The target is a four helix bundle protein from Bacteroidota: MYTYNFEKLEIWQLSKNLTVMIYNTTKDFPDSEKFGITNQLRRAAVSIPTNIAEGVNKTSEKERSRYLQIAYGSSMEVISLLLISNELNYIYSEDLEKCRIIINEISNKINAYNRKLNTHSKS

The starting binder is this nanobody, numbered sequentially along its chain: QVQLVESGGGLVRTGGSLRLSCAASGSTFSIDKFKWYRQAPGLQREWIATIYSSGKVRYASSVEGRFTGSRENEETVYLYLNNLEPEDTAVYYCEVFIYGRFKPYWGQGTQVTVSS

Predicted structure:
Amino acid sequence: MYTYNFEKLEIWQLSKNLTVMIYNTTKDFPDSEKFGITNQLRRAAVSIPTNIAEGVNKTSEKERSRYLQIAYGSSMEVISLLLISNELNYIYSEDLEKCRIIINEISNKINAYNRKLNTHSKS
Amino acid sequence: QVQLVESGGGLVRTGGSLRLSCAASGSTFSIDKFKWYRQAPGLQREWIATIYSSGKVRYASSVEGRFTGSRENEETVYLYLNNLEPEDTAVYYCEVFIYGRFKPYWGQGTQVTVSS
């Protein structure tokens, strides 16, 4: 069975795991949020791995960096919405902290990847 | 392979009590939380409670005050169903999320039937 190159990337694996975790966590949010914060969280979470997968298949370093920055922005959207969800008592700090750890790891790895791309582009 | 087994269901009269249990086995990773759901015929699956590794429990408003969750150890939780009513008749499921695998696991369910 063929395995795409993005499947081998740690940042993609982490972002996939985060997305699944967000779906599991938001499954218990009030039905009134189905088209509110639940929808927004899920959309932002899915955006992370999809932009990583699309970006790493680009031949241009500039385009790869652009897609990775979109993924980075979406990861910040996820943590922002989780913080709001905690204030609304939709999740406890235990769930928030587990997500925060993964998001921090994703953002650090995206920044490291972009530093390598930028150093090559200066030459 | 991770396996979940619910037990403790049965037939009980209105006002009666039952203790449900959920036991997980075969995990090489820590189990963060157990969730209890129920599904009555023709209805969507309804979240009942979440039991965290800390022992803290979050309840759905429909059962708060009547149902009590507890955690015996990392692999076993209970749900005490008190003051049961016919509307509590459903198949009760547990779910775990395994962070090392980042995927939910479900049991087959245990039937609870409350008669008048």

Every structure and binding outcome described here is a computational prediction, not a measurement.

## Mutant 1

Q: Is K56R+Y99F expected to be affinity-enhancing or affinity-reducing?

A: Expected to be enhancing, so it becomes the current lead. Binder Arg56 rests against target Tyr92, as the lysine did. In CDR3, Phe99 keeps the tyrosine's contacts with target Met21 and Lys98 and also reaches target Ile102. That added nonpolar contact may help, but neither mutation is tested alone.

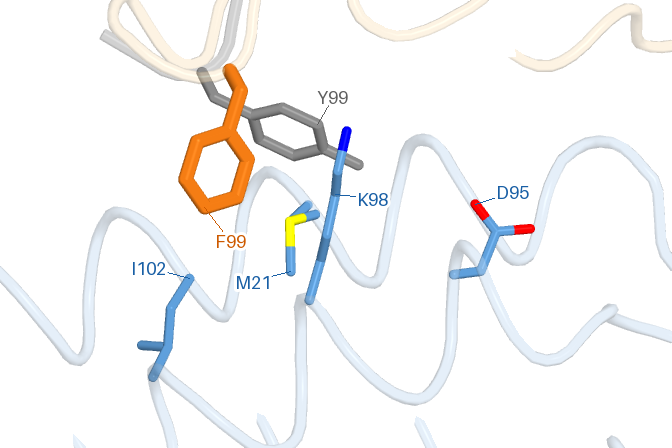
Y99F, with the old side chain gray, the new one orange, and target Met21, Asp95, Lys98 and Ile102 blue. Dashes in these pictures mark polar contacts in a single prediction; a bond that most other predictions lack is treated as absent in the text.

## Mutant 2

Q: Should we expect D32W+Y52L to keep, gain or lose binding?

A: It is predicted to lose a great deal, and the model cannot place it reliably. In the current lead, binder Asp32 forms a salt bridge with target Lys98, while binder Tyr52 lies against target Tyr92, Glu94 and Asp95, hydrogen-bonding to the last. Neither replacement can reproduce the polar interaction it displaces, so either could be responsible.

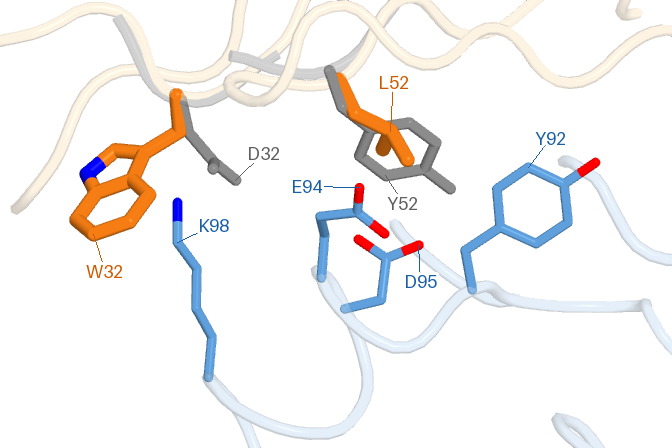
D32W+Y52L laid onto the earlier pose, beside target Tyr92, Glu94, Asp95 and Lys98.

## Mutant 3

Q: Is S53A+F102V predicted to be the better binder here?

A: No, predicted far worse, with no dependable binding position. Binder Ser53 has no consistent target contact in the current lead, whereas binder Phe102 touches target Asn17 and Ile102. It is tempting to blame the lost ring, but a double mutant cannot establish that.

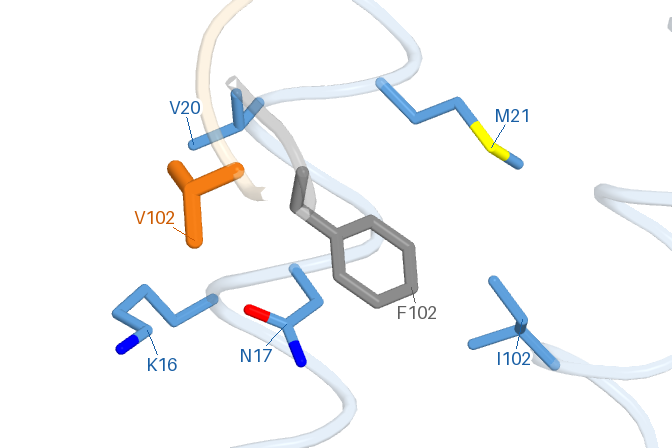
F102V laid onto the earlier pose, near target Asn17, Val20, Met21 and Ile102.

## Mutant 4

Q: Is I31D+P104G expected to enhance or reduce affinity?

A: Expected to enhance it, and both mutations join the current lead. In CDR1, Ile31 had no stable contact, but Asp31 makes a backbone hydrogen bond with target Lys98, whose positive charge may also suit an acidic neighbor. Gly104 gives up the proline's faint touch on target Asn24.

Elsewhere, binder Arg58 gains a hydrogen bond to the backbone of target Asp28. Binder Asp32 escapes the like charge of target Asp95 but stops packing against Lys98, and binder Ser54 loses its hydrogen bond to target Glu94. The benefit may come from this broader adjustment.

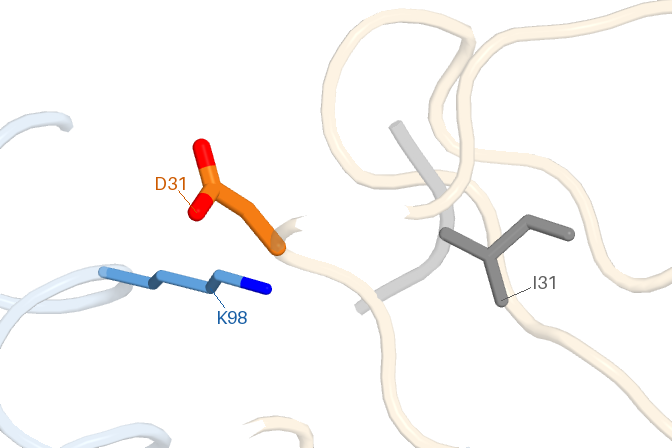
I31D beside target Lys98, with the old binder laid onto the new pose.

## Mutant 5

Q: Is S54Y+F99I likely to keep, gain or lose binding?

A: A large loss is predicted. Binder Tyr54 presses against target Glu94, which the serine only grazed, while binder Ile99 retains target Met21 and Lys98 but misses Ile102. Binder Tyr52 also loses its hydrogen bond to target Asp95, and binder Arg58 its hydrogen bond and salt bridge to target Asp28. The new shapes seem to disturb the surrounding polar network.

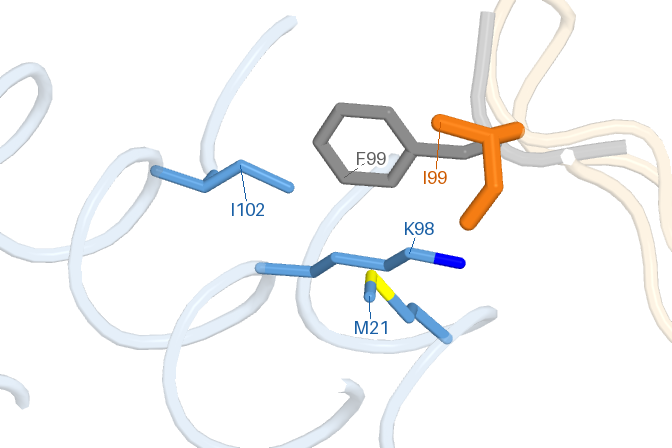
F99I beside target Met21, Lys98 and Ile102.

## Mutant 6

Q: Is S53Y+F102N predicted to bind better than the current lead?

A: No, predicted much worse, and its placement is uncertain. In the current lead, binder Ser53 now hydrogen-bonds to target Glu94, and a bulky tyrosine may not fit there. Asn102 replaces the ring lying against target Asn17 and Ile102 with a small polar amide. Either change could be costly.

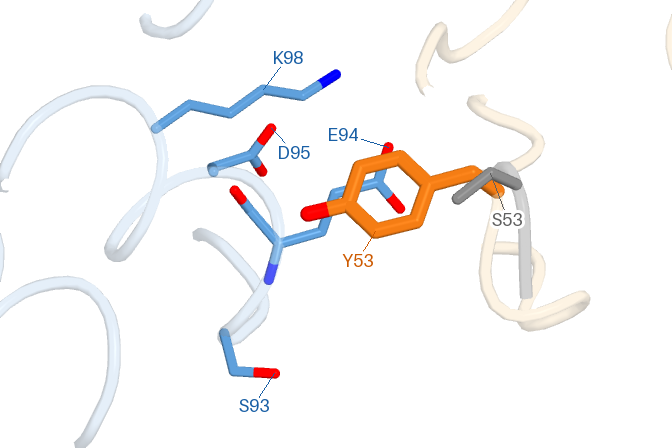
S53Y laid onto the earlier pose, near target Ser93, Glu94, Asp95 and Lys98.

## Mutant 7

Q: Is F99A expected to be affinity-enhancing or affinity-reducing?

A: Expected to be strongly reducing. Binder Phe99 contacts target Met21, Lys98 and Ile102, whereas Ala99 holds no lasting contact, and the nanobody docks differently. This single mutation suggests that a large side chain here helps anchor the binder.

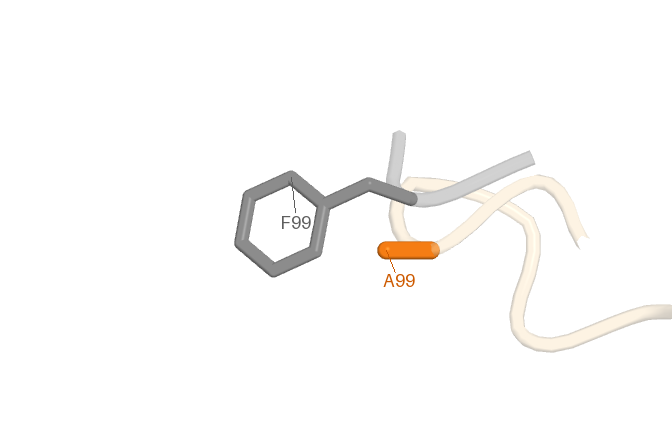
F99A, with the old binder laid onto the new pose.

## Mutant 8

Q: Would F102N alone be expected to keep, gain or lose binding?

A: Expected to lose heavily, with no convincing complex emerging. Asparagine is probably too polar to replace the binder's ring against target Asn17 and Ile102. This mutation would suffice to explain mutant 6, which leaves the effect of S53Y unknown.

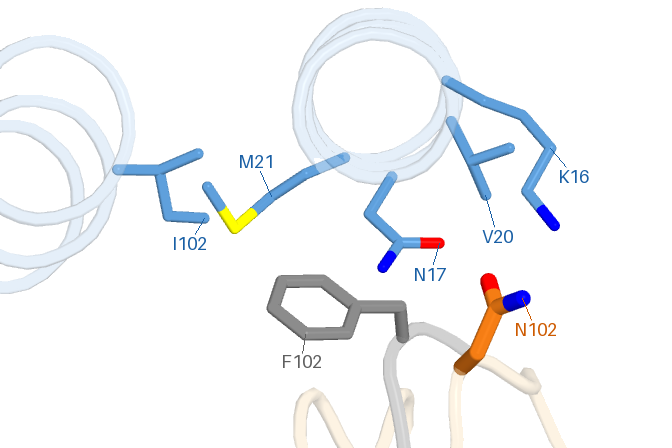
F102N laid onto the earlier pose, near target Asn17, Val20, Met21 and Ile102.

## Mutant 9

Q: Is S53H+V57L predicted to be the better binder?

A: No, predicted far worse, and no reliable arrangement is found. Binder Ser53 hydrogen-bonds to target Glu94, while binder Val57 only brushes target Tyr92. Both replacements are larger and might crowd or reshape CDR2, though their effects cannot be separated.

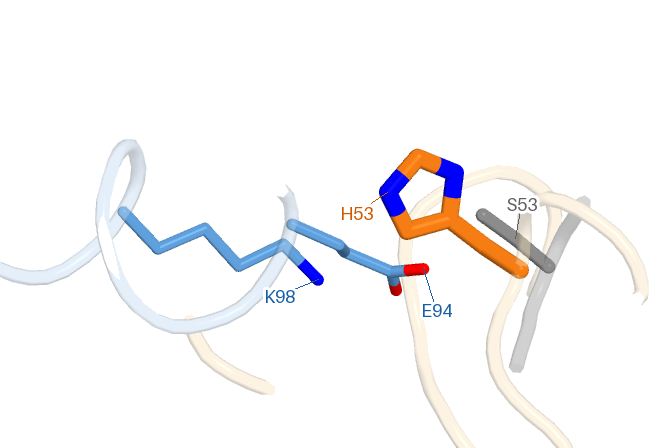
S53H laid onto the earlier pose, near target Glu94 and Lys98.

## Mutant 10

Q: Is F102V on its own expected to raise or lower affinity?

A: Expected to raise it, so it enters the current lead. Binder Val102 keeps the contact with target Asn17 and trades target Ile102 for Val20. Binder Asp31 exchanges its backbone hydrogen bond with target Lys98 for a salt bridge, and binder Lys33 gains hydrogen bonds to target Asn24 and Thr25.

Compared with asparagine, valine suggests that this position needs nonpolar character more than a ring. Suspicion in mutant 3 now shifts toward S53A, although that mutant also lacked I31D+P104G.

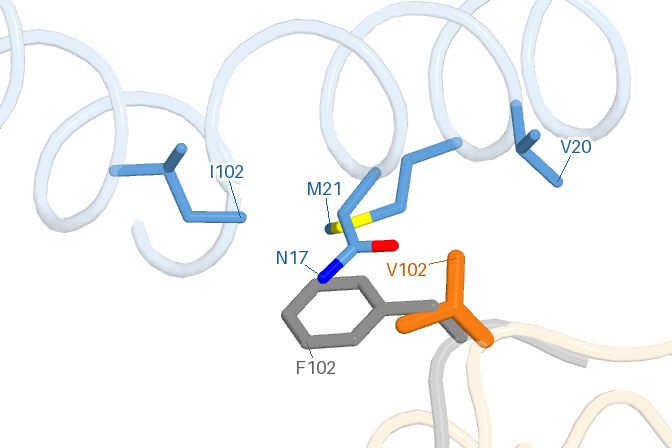
F102V beside target Asn17, Val20, Met21 and Ile102.

## Mutant 11

Q: Should F97R be expected to keep, gain or lose binding?

A: A severe loss is predicted, with no trustworthy docking. From the start, binder Phe97 has covered the target helix around Met21 and Asn24. Arginine would bring a charge onto this partly nonpolar surface, where shedding its bound water is probably costly.

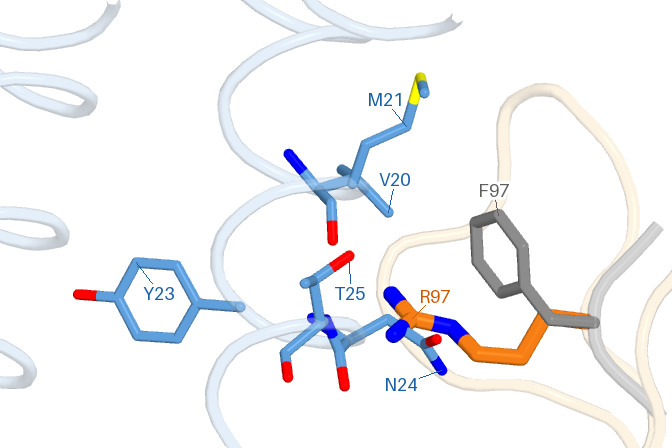
F97R laid onto the earlier pose, near target Val20, Met21 and Asn24.

## Mutant 12

Q: Is R58K+F99Y predicted to be the better binder here?

A: Yes, predicted better, and it becomes the current lead. Binder Lys58 still touches target Asp28 and Tyr92 and hydrogen-bonds to the backbone of Tyr90, but lacks the arginine's polar bonds to Asp28 and packing against Tyr90. The restored binder Tyr99 keeps target Met21 and Lys98 and adds a hydrogen bond to target Asp95.

That bond may help offset the losses, which include binder Lys33's hydrogen bond to target Thr25 and the packing of binder Lys35 and Tyr52 against target Asp28 and Tyr92, respectively. The contacts do not fully explain the gain.

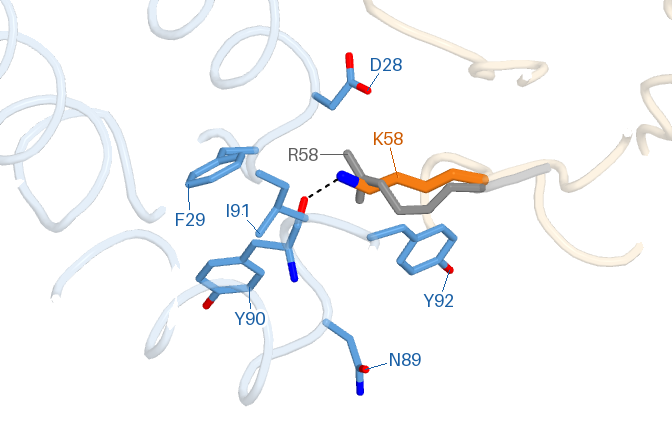
R58K beside target Asp28, Tyr90 and Tyr92.

## Mutant 13

Q: Is S30P expected to enhance or reduce affinity?

A: Expected to reduce it sharply, leaving the binding position unresolved. Binder Ser30 has no persistent partner on the target, so contacts offer no explanation. Proline restricts the backbone and might distort CDR1 beside Asp31.

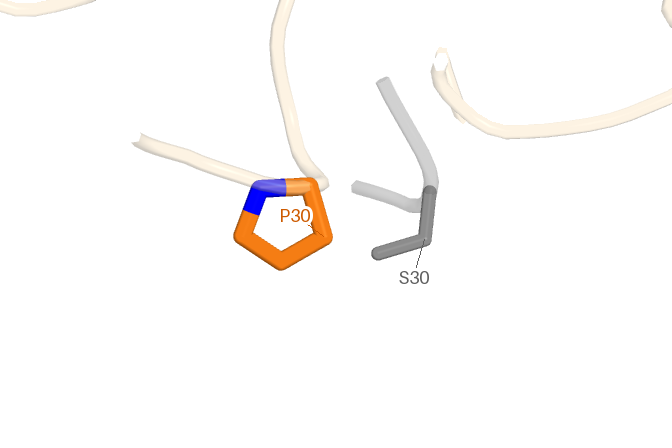
S30P, with no target residue close enough to be drawn.

## Mutant 14

Q: Is T28E likely to keep, gain or lose binding?

A: It is predicted to lose substantially, and the model settles on no clear complex. Binder Thr28 also lacks a regular target contact, so the cause is unclear. An added negative charge might alter CDR1 or be unwelcome near this acidic site.

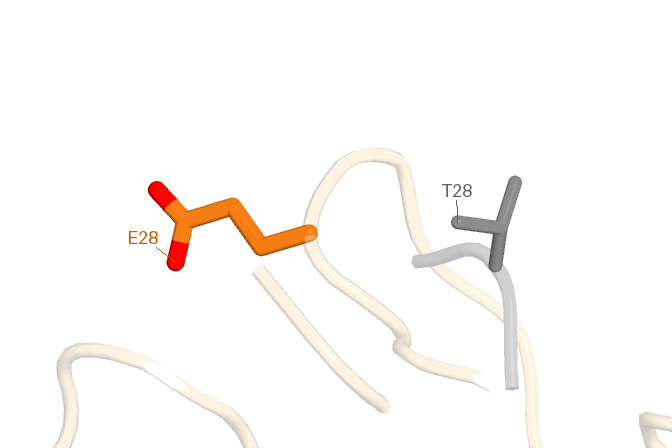
T28E laid onto the earlier pose, with no target residue close enough to be drawn.

## Mutant 15

Q: Is S54R+F97Y predicted to bind better than the current lead?

A: No, predicted much worse, without a credible placement. In the current lead, binder Ser54 hydrogen-bonds to target Glu94, and binder Phe97 rests on target Met21 and Asn24. Arginine may be too bulky despite its complementary charge, or the tyrosine hydroxyl may fit poorly against the helix.

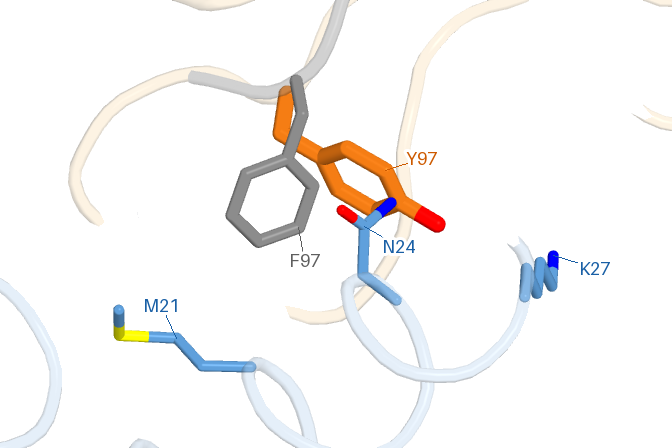
F97Y laid onto the earlier pose, near target Met21, Asn24 and Lys27.

## Mutant 16

Q: Is D31S+R56Q expected to be affinity-enhancing or affinity-reducing?

A: Expected to be greatly reducing. Binder Ser31 loses the aspartate's salt bridge to target Lys98. Binder Gln56 stays against target Tyr92 but loses the arginine's packing and salt bridge with Glu94.

Binder Asp32 takes over the pairing with target Lys98, yet approaches the like charge of target Glu94. Binder Tyr52 regains target Tyr92, but hydrogen bonds vanish from binder Lys33 and Lys35 to target Asn24, and from binder Ser54 to target Glu94. One or both original charge pairs probably help align the interface.

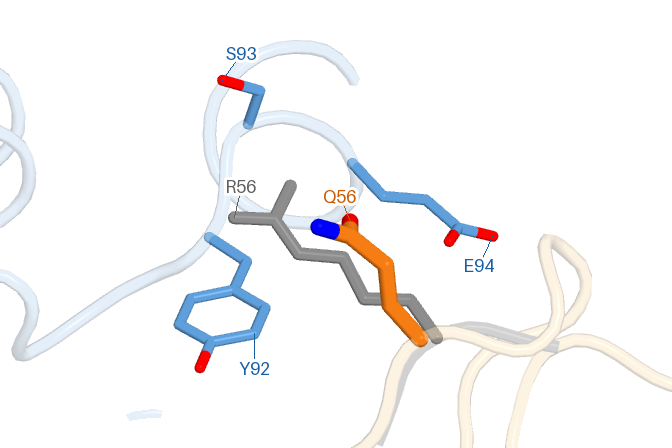
R56Q beside target Tyr92, Ser93 and Glu94.

## What the target wants

The best design overall is mutant 12, predicted to bind far better than the start. With position 99 back to tyrosine, it carries I31D+K56R+R58K+F102V+P104G.

Its sequence is: QVQLVESGGGLVRTGGSLRLSCAASGSTFSDDKFKWYRQAPGLQREWIATIYSSGRVKYASSVEGRFTGSRENEETVYLYLNNLEPEDTAVYYCEVFIYGRVKGYWGQGTQVTVSS

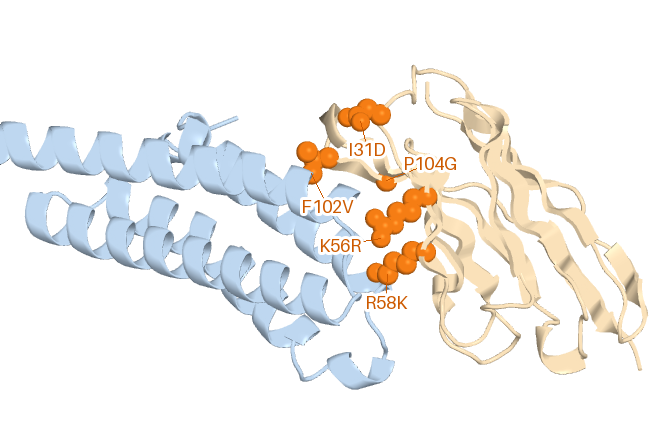
The final complex, with the target pale blue, the binder pale orange and side chains that differ from the start as orange spheres.

The predictions favor a nonpolar CDR3 surface against the target helix bearing Asn17, Val20, Met21 and Asn24. On the binder, that means phenylalanine at 97, an aromatic ring at 99 and a hydrophobic residue at 102, where valine does best in the later designs.

Around this patch, they favor complementary charges: binder Asp31 with target Lys98, and binder Lys33, Lys35 and Arg56 with target Asp95, Asp28 and Glu94, respectively. Hydrogen bonds complete the modelled interface, from binder Trp47 and Thr50 to target Asp28, and from binder Tyr52, Ser54 and Lys58 to target Asp95, Glu94 and the Tyr90 backbone, in that order.

The predictions argue against arginine at binder position 97, alanine at 99 and asparagine at 102. They also disfavor proline at 30 and glutamate at 28, although neither position steadily touches the target. Keeping small serines at 53 and 54 looks prudent too, though that evidence comes only from double mutants.